# Mutating a nanobody against a winged helix-turn-helix protein

The target was a winged helix-turn-helix domain-containing protein from Halalkalirubrum salinum.

Target sequence: MASRPRSLADTGARDPDTATQQVFDALADTDSRLILGATETAMTAAEIAEACSIPLSTTYRKIDRLVETPLLEERTRFDADGDHCSEYVASVESLSIEFDTSGAAVELEMNGADSLAGLLGGPAAASAD

Starting nanobody, numbered sequentially along the chain: QVQLVESGGGLVQAGASLRLSCAASGSTLNGDYSVMGWYRQAPGKQRELVAAIRTSRGTTNYADSVKGRFTISRDRAKNMVYLQMNSLKPEDTAVYYCNFDQVSDSGETNSWGQGTQVTVSS

The two are predicted to dock like this:
């Protein structure tokens, strides 16, 4: 399922140059790329650590940096006992980089699940994206 | 170097409760990326995560097999970690190990206690 590409600036970033740098910094890191590849479905930090063979402490450090980018989404889950935990899922399928006189621009191909949720009653942002 | 000493294990009947304690001592135990937790190993099986707590933020993780029954906590002194184990089952029988896992600019530290036996009879 292919998502429509989006400019990194369209993801709501406060400062596009900082957002671009954070994405590049994250993708330069091997552990972060493994995490993005493993989180096709929502996973807890412990599940990610096991799947990627990364220590849990390091996993938290990488996840904290990734959730500052549009690459990884944090979700809060409440279980039957009222406890909550965080789960993480990759938000993008792919990205492309274009160069122009203003530097590098990053375009994101978002996961299709967000497109379906928008179709069911969202404002004009739904399937038009 | 961090030293960990577990206590509180024992023999109990199914449905009972136990509380494990882990005393930690040594160099800095407080960092943004420090995790304390409990792992267990039954005979012939691989060591598995039971519960972990990120010390700076208190974020917890539990194995699916213990969710709703076990609770990890850290006391106010922040040098103790506890595992409250309720509704114990025979399959919870294992040696339980306390773990300290930390990453910093100087590298990773991974320390283990010697373990405490928990045996749950049917």
């Amino acid at each position: 399922m292919a998502s429509r590409p989006r400019s990194l600036a369209d993801t709501g970033a406060r400062d596009p140059d900082t957002a671009t740098q954070q994405v590049f910094d994250a993708l330069a890191d091997t552990d972060s790329r493994l995490i993005l590849g493993a989180t096709e479905t929502a996973m807890t930090a412990a599940e990610i650590a096991e799947a990627c063979s990364i220590p849990l402490s390091t996993t938290y450090r990488k996840i904290d940096r990734l959730v500052e980018t549009p690459l990884l989404e944090e979700r809060t889950r409440f279980d039957a006992d009222g406890d909550h935990c965080s789960e993480y899922v990759a938000s993008v399928e792919s990205l492309s980089i274009e160069f122009d006189t203003s530097g590098a621009a990053v375009e994101l191909e978002m996961n299709g699940a967000d497109s379906l949720a928008g179709l069911l009653g969202g404002p004009a942002a739904a399937s038009a994206d | 170097q961090v030293q960990l000493v577990e206590s509180g294990g024992g023999l109990v009947q199914a449905g009972a409760s136990l509380r494990l304690s882990c005393a930690a001592s040594g160099s800095t135990l407080n960092g943004d990326y420090s995790v304390m937790g409990w792992y267990r190993q039954a005979p012939g099986k691989q060591r598995e995560l039971v519960a972990a707590i990120r010390t700076s933020r208190g974020t917890t993780n539990y194995a699916d097999s213990v969710k709703g029954r076990f609770t990890i906590s850290r006391d106010r002194a922040k040098n103790m970690v506890y595992l409250q184990m309720n509704s114990l089952k025979p399959e919870d029988t294992a040696v339980y190990y306390c773990n300290f896992d930390q990453v910093s600019d100087s590298g990773e530290t991974n320390s283990w206690g010697q373990g405490t036996q928990v045996t749950v009879s049917s």

All structures and binding effects described here were computed, and none was measured.

Candidate 1. Tyr33Phe, in the binder's CDR1, left predicted affinity about the same. The tyrosine had rested against target Tyr60, Arg61 and Asp64 and hydrogen-bonded to Asp64. Phenylalanine, which lacks the hydroxyl, kept the packing and lost the bond, suggesting that the ring mattered more than its polar tip. The starting nanobody remained the best design so far.

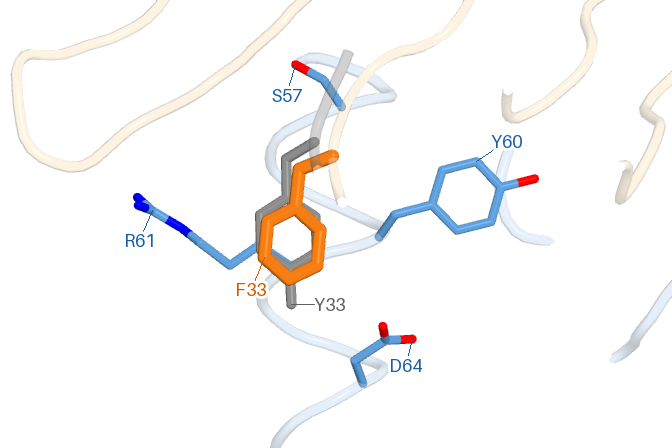
Tyr33Phe is shown with the old side chain in gray, the new one in orange, and target Ser57, Tyr60, Arg61 and Asp64 in blue. Only one of the repeated predictions is pictured each time, with dashes for its possible hydrogen bonds; only those that persist from model to model count as bonds in the text.

Candidate 2. With Tyr33Pro at the same position, predicted affinity fell sharply, and the binder could no longer be placed reliably on the target. Proline has no aromatic ring to lay against the target helix, and it restricts the backbone. Either could explain why it fared so differently from phenylalanine.

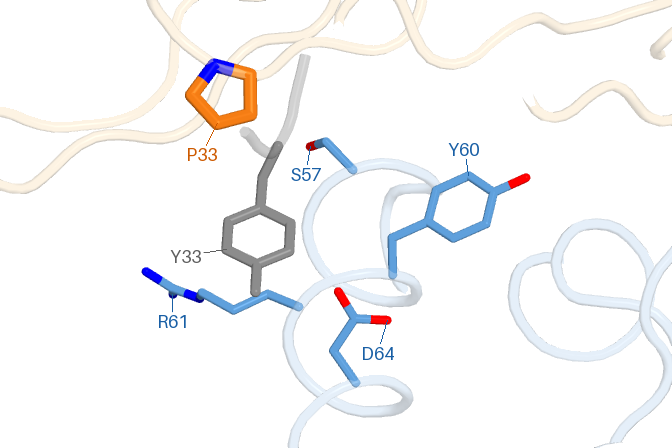
Tyr33Pro is overlaid on the earlier pose, beside target Ser57, Tyr60, Arg61 and Asp64.

Candidate 3. Val35Asp in CDR1 and Ala52Ser in CDR2 together brought a large fall in predicted affinity. Binder Val35 had nestled against target Leu56, Ser57 and Tyr60, while binder Ala52 only grazed that leucine. No dependable complex emerged for the candidate. Burying a charge beside nonpolar side chains was probably costly, although neither mutation was tested alone.

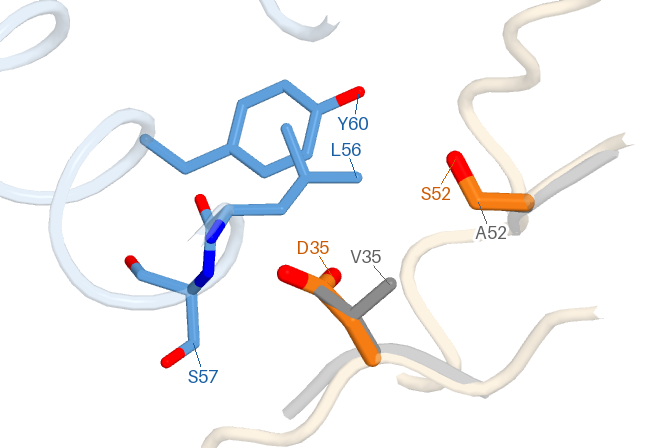
Val35Asp and Ala52Ser are overlaid on the earlier pose, near target Leu56, Ser57 and Tyr60.

Candidate 4. Asp101Ser, in CDR3, made predicted affinity fall steeply. The aspartate had hydrogen-bonded to the backbone of target Leu56 and Ser57 and to the Ser57 side chain; with serine, the binding arrangement became uncertain. These target residues begin a helix, where exposed backbone NH groups suit a carboxylate. A shorter, neutral serine probably could not fill that role.

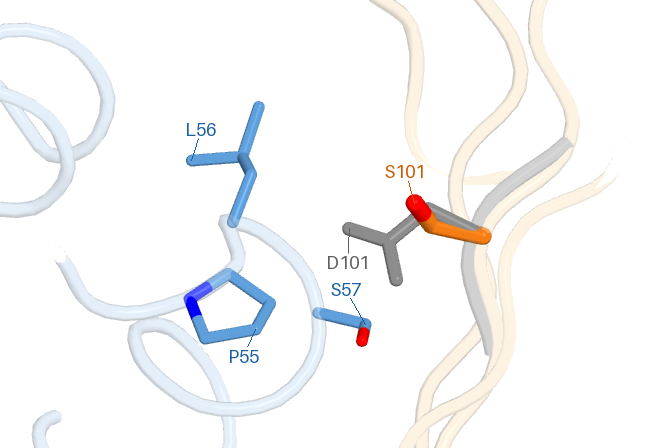
Asp101Ser is overlaid on the earlier pose, beside target Pro55, Leu56 and Ser57.

Candidate 5. When Tyr33Asp was paired with Val103Asp in CDR3, predicted affinity fell. Both original side chains had leaned on target Arg61, and the valine also touched target Ser57 and Thr58. Aspartates might seem natural partners for an arginine, but no reliable interface was modelled. The lost packing surface may have outweighed any charge attraction.

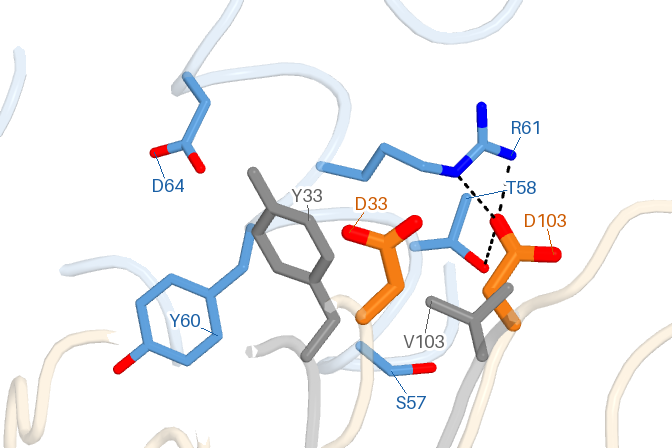
Tyr33Asp and Val103Asp appear with target Ser57, Thr58, Tyr60, Arg61 and Asp64.

Candidate 6. Ala52Leu was combined with Asp101Ser, and predicted affinity fell a long way. A leucine could in principle extend the alanine's faint contact with target Leu56, but the binder's position was too uncertain to tell. Asp101Ser had caused a similar fall by itself, and the larger side chain at binder position 52 did not rescue it.

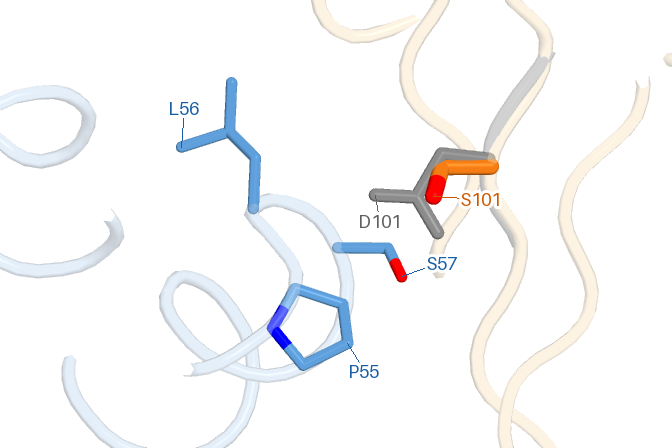
Asp101Ser is superimposed on the earlier pose, with target Pro55, Leu56 and Ser57.

Candidate 7. After Thr28Asp in CDR1, predicted affinity was essentially unchanged. Neither threonine nor aspartate made a lasting contact with the target, so the added charge apparently had little to act on. The mutation was not kept.

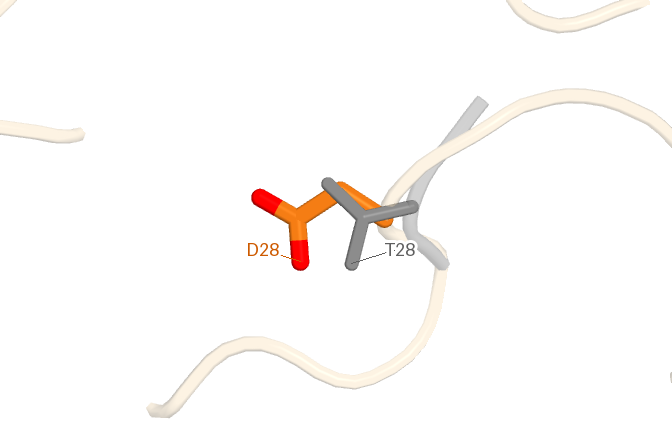
Thr28Asp is shown with the old binder laid onto the new pose and no target residue near enough to draw.

Candidate 8. Arg54Tyr, in CDR2, caused predicted affinity to fall. The arginine had lain against target Tyr60 and formed a salt bridge with target Asp64. Tyrosine touched both and hydrogen-bonded to the aspartate, but binder Tyr33 lost its own contact with target Tyr60. The rigid ring may have gained its place at a neighbor's expense.

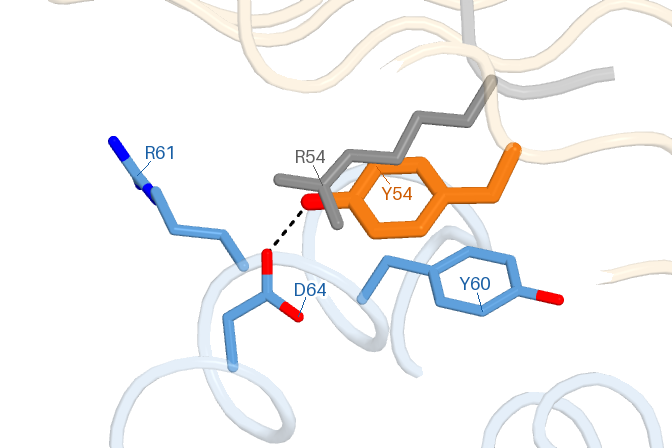
Arg54Tyr appears beside target Tyr60, Arg61 and Asp64.

Candidate 9. With Val35Ile in CDR1 and Asn61Arg in CDR2, predicted affinity fell sharply. The valine had fitted against target Leu56, Ser57 and Tyr60, and the asparagine had hydrogen-bonded to target Tyr60 and the backbone of target Ala46. No trustworthy binding geometry remained. Both replacements are larger, so crowding at either site is plausible.

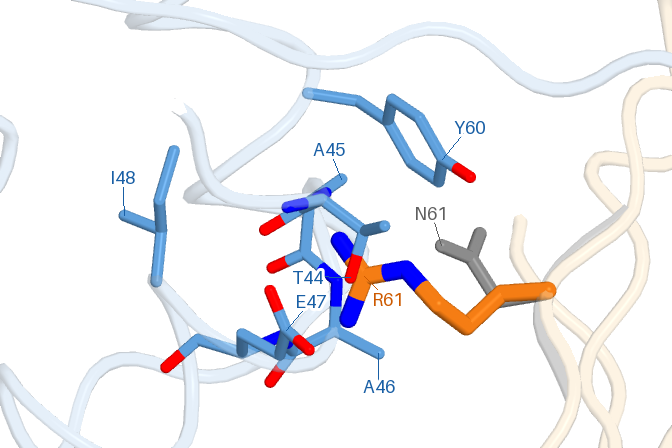
Asn61Arg is overlaid on the earlier pose, near target Thr44 through Ile48 and Tyr60.

Candidate 10. Gln102Glu, in CDR3, made predicted affinity rise. Both glutamine and glutamate only brushed target Ser57, so direct contacts did not explain the gain. A longer-range effect of the new negative charge is one possibility. This candidate became the best design so far, and Gln102Glu was carried forward.

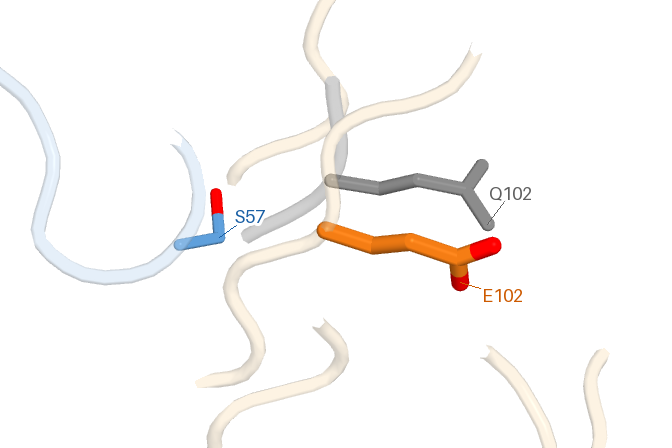
Gln102Glu appears beside target Ser57.

Candidate 11. Adding Arg57Lys in CDR2 and Asp101Asn in CDR3 produced a large fall in predicted affinity. Binder Arg57 had formed a salt bridge with target Asp64, and binder Asp101 had engaged the start of the target helix. The new contacts could not be modelled with confidence. Lysine keeps its predecessor's charge and asparagine does not, which, alongside Asp101Ser, casts suspicion on position 101 without isolating it.

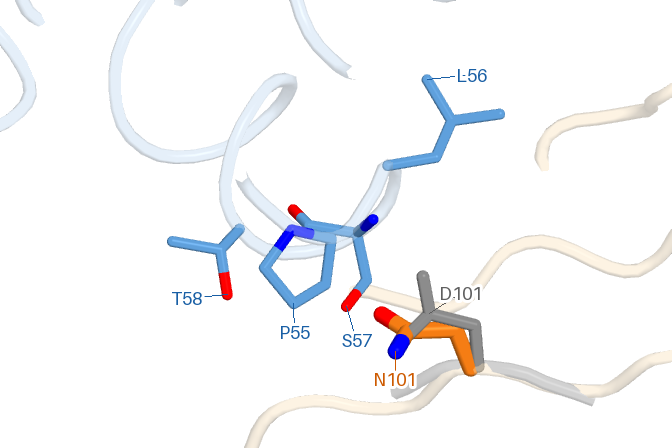
Asp101Asn is overlaid on the earlier pose, beside target Pro55, Leu56, Ser57 and Thr58.

Candidate 12. Ser34Val in CDR1 came with Glu108Thr in CDR3, and predicted affinity fell steeply. In the best design so far, the serine had no persistent target contact, while the glutamate touched target Pro55 and hydrogen-bonded to target Ser57 and Thr58. The candidate had no well-defined placement. Both new side chains branch close to the backbone and might have altered the loops, but the cause remained unresolved.

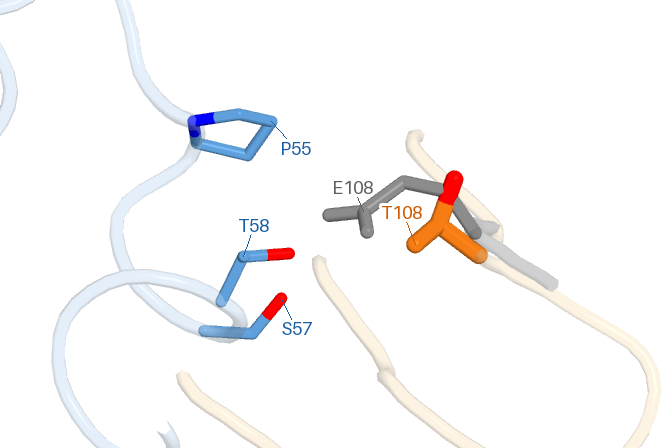
Glu108Thr is overlaid on the earlier pose, near target Pro55, Ser57 and Thr58.

Candidate 13. Arg54Tyr was tried again, now alongside the retained Gln102Glu, and predicted affinity fell. Tyrosine once more replaced the salt bridge to target Asp64 with packing and a hydrogen bond, and binder Tyr33 again lost touch with target Tyr60. Binder Asp105 gained a salt bridge to target Arg61, but binder Asp101 lost its bond to the target Leu56 backbone. The new pairing apparently could not offset the disruption.

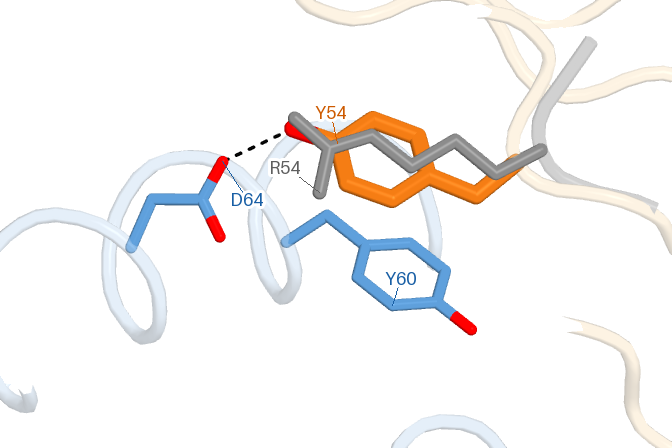
Arg54Tyr appears with target Tyr60 and Asp64.

Candidate 14. Asn61Leu and Val103Phe led to a sharp fall in predicted affinity. Leucine touched target Ala46, Leu56 and Tyr60 but gave up the asparagine's hydrogen bond to that tyrosine. Phenylalanine stayed against target Ser57 and Arg61 and bonded to the serine through its backbone, but lost the valine's contact with target Thr58. Extra hydrophobic surface seemed a poor substitute for the original fit, though either mutation could have been responsible.

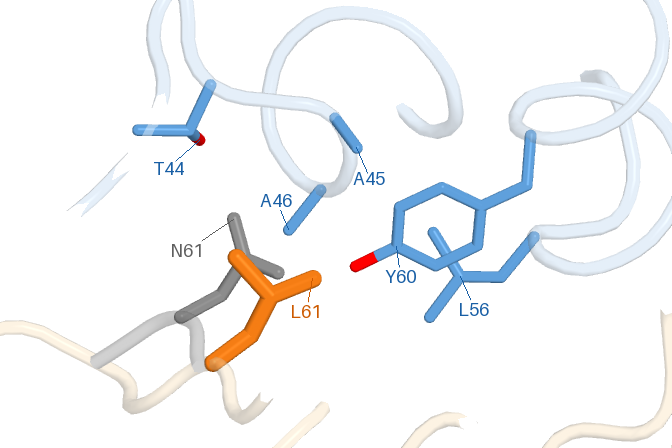
Asn61Leu appears among target Thr44, Ala45, Ala46, Leu56 and Tyr60.

Candidate 15. With Arg57Asn and Thr60Glu, both in CDR2, predicted affinity fell greatly. The arginine had paired with target Asp64, and the threonine had hydrogen-bonded to the backbone of target His84, partly through its own backbone. No reliable complex was obtained. Losing the salt bridge, or placing a charge beside the target backbone, could have contributed.

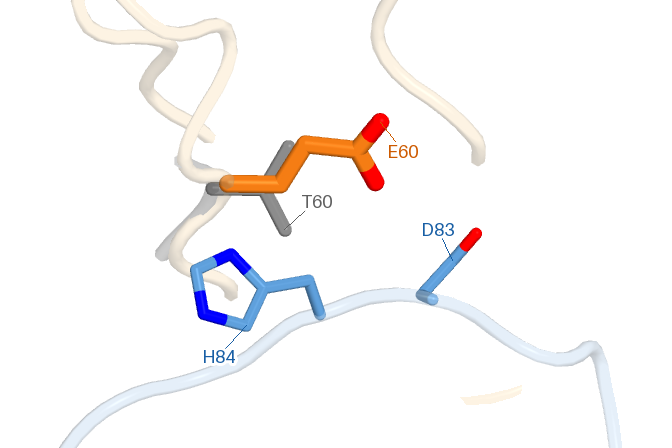
Thr60Glu is overlaid on the earlier pose, beside target Asp83 and His84.

Candidate 16. When Arg54Leu was paired with Glu108Asn, predicted affinity rose. Leucine kept the packing against target Tyr60 without the salt bridge to target Asp64. Asparagine merely skimmed target Thr58, giving up the glutamate's packing and hydrogen bonds, and binder Thr60 lost a bond to the target His84 backbone. These losses did not explain the gain, although shedding charged groups may have reduced the cost of stripping away water. Both mutations were kept in the new best design so far.

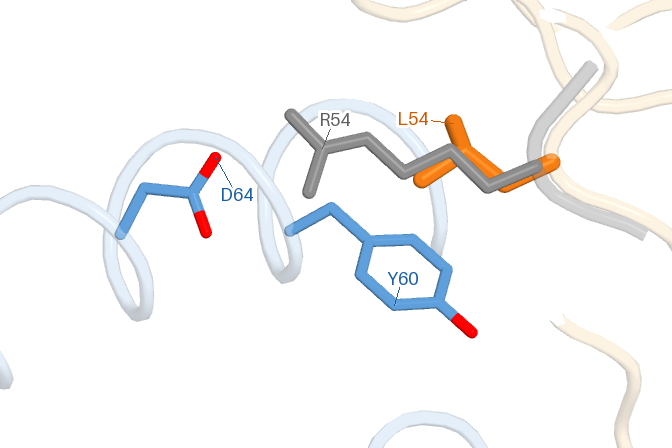
Arg54Leu appears beside target Tyr60 and Asp64.

Candidate 17. Ser34Val in CDR1 and Thr59Asn in CDR2 brought a rise in predicted affinity. Binder position 34 still made no lasting target contact, and asparagine lay against target Tyr60 as threonine had, so the contacts offered no explanation. Ser34Val had also been part of candidate 12, a reminder that the outcome of a pair says little about either member. Both mutations were kept.

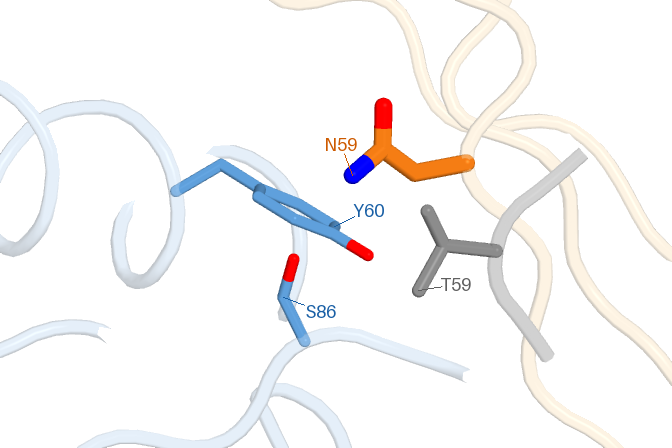
Thr59Asn appears beside target Tyr60 and Ser86.

Candidate 17 was the best design overall, carrying Ser34Val, Arg54Leu, Thr59Asn, Gln102Glu and Glu108Asn. Its predicted affinity was far above that of the starting nanobody, and its interface was modelled with moderate confidence.

Final sequence: QVQLVESGGGLVQAGASLRLSCAASGSTLNGDYVVMGWYRQAPGKQRELVAAILTSRGNTNYADSVKGRFTISRDRAKNMVYLQMNSLKPEDTAVYYCNFDEVSDSGNTNSWGQGTQVTVSS

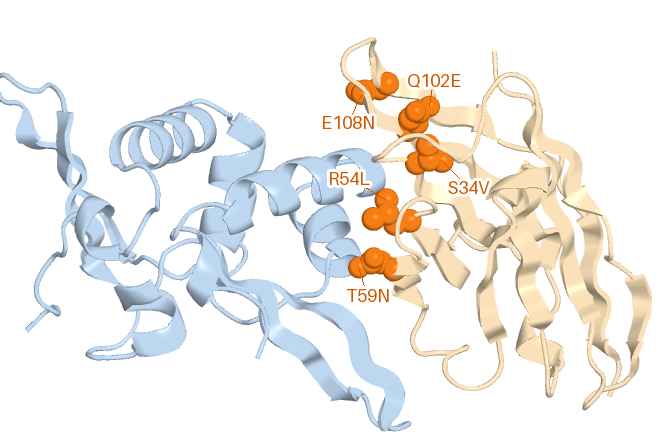
The final complex is shown with the target in pale blue, the binder in pale orange, and side chains that differ from the start as orange spheres.

## What this target wants from a binder

The predictions favor a binder that covers the target helix from Leu56 to Asp64, with close packing around Tyr60. At binder position 33 they favor an aromatic ring, with tyrosine and phenylalanine about equal. Compact valines at binder positions 35 and 103 complete the packing, although alternatives there were tested only in pairs. Binder Leu54 and Asn59 also lie against target Tyr60, but each arrived with another mutation and cannot be credited alone.

Among polar contacts, the clearest preference is for binder Asp101 at the start of the target helix. The favored design also keeps binder Asn61 bonded to target Ala46 and Tyr60, and has salt bridges from binder Arg57 to target Asp64 and from binder Asp105 to target Arg61. Glutamate at binder position 102 was the only change shown to raise predicted affinity by itself, despite hardly meeting the target.

In the binder, the predictions argue against proline at 33, tyrosine at 54 and serine at 101. More tentatively, they disfavor acidic residues at the packing positions 33, 35 and 103, larger side chains at 35, 61 and 103, and replacing Arg57. They favor preserving the fit around the target helix over simply adding contacts.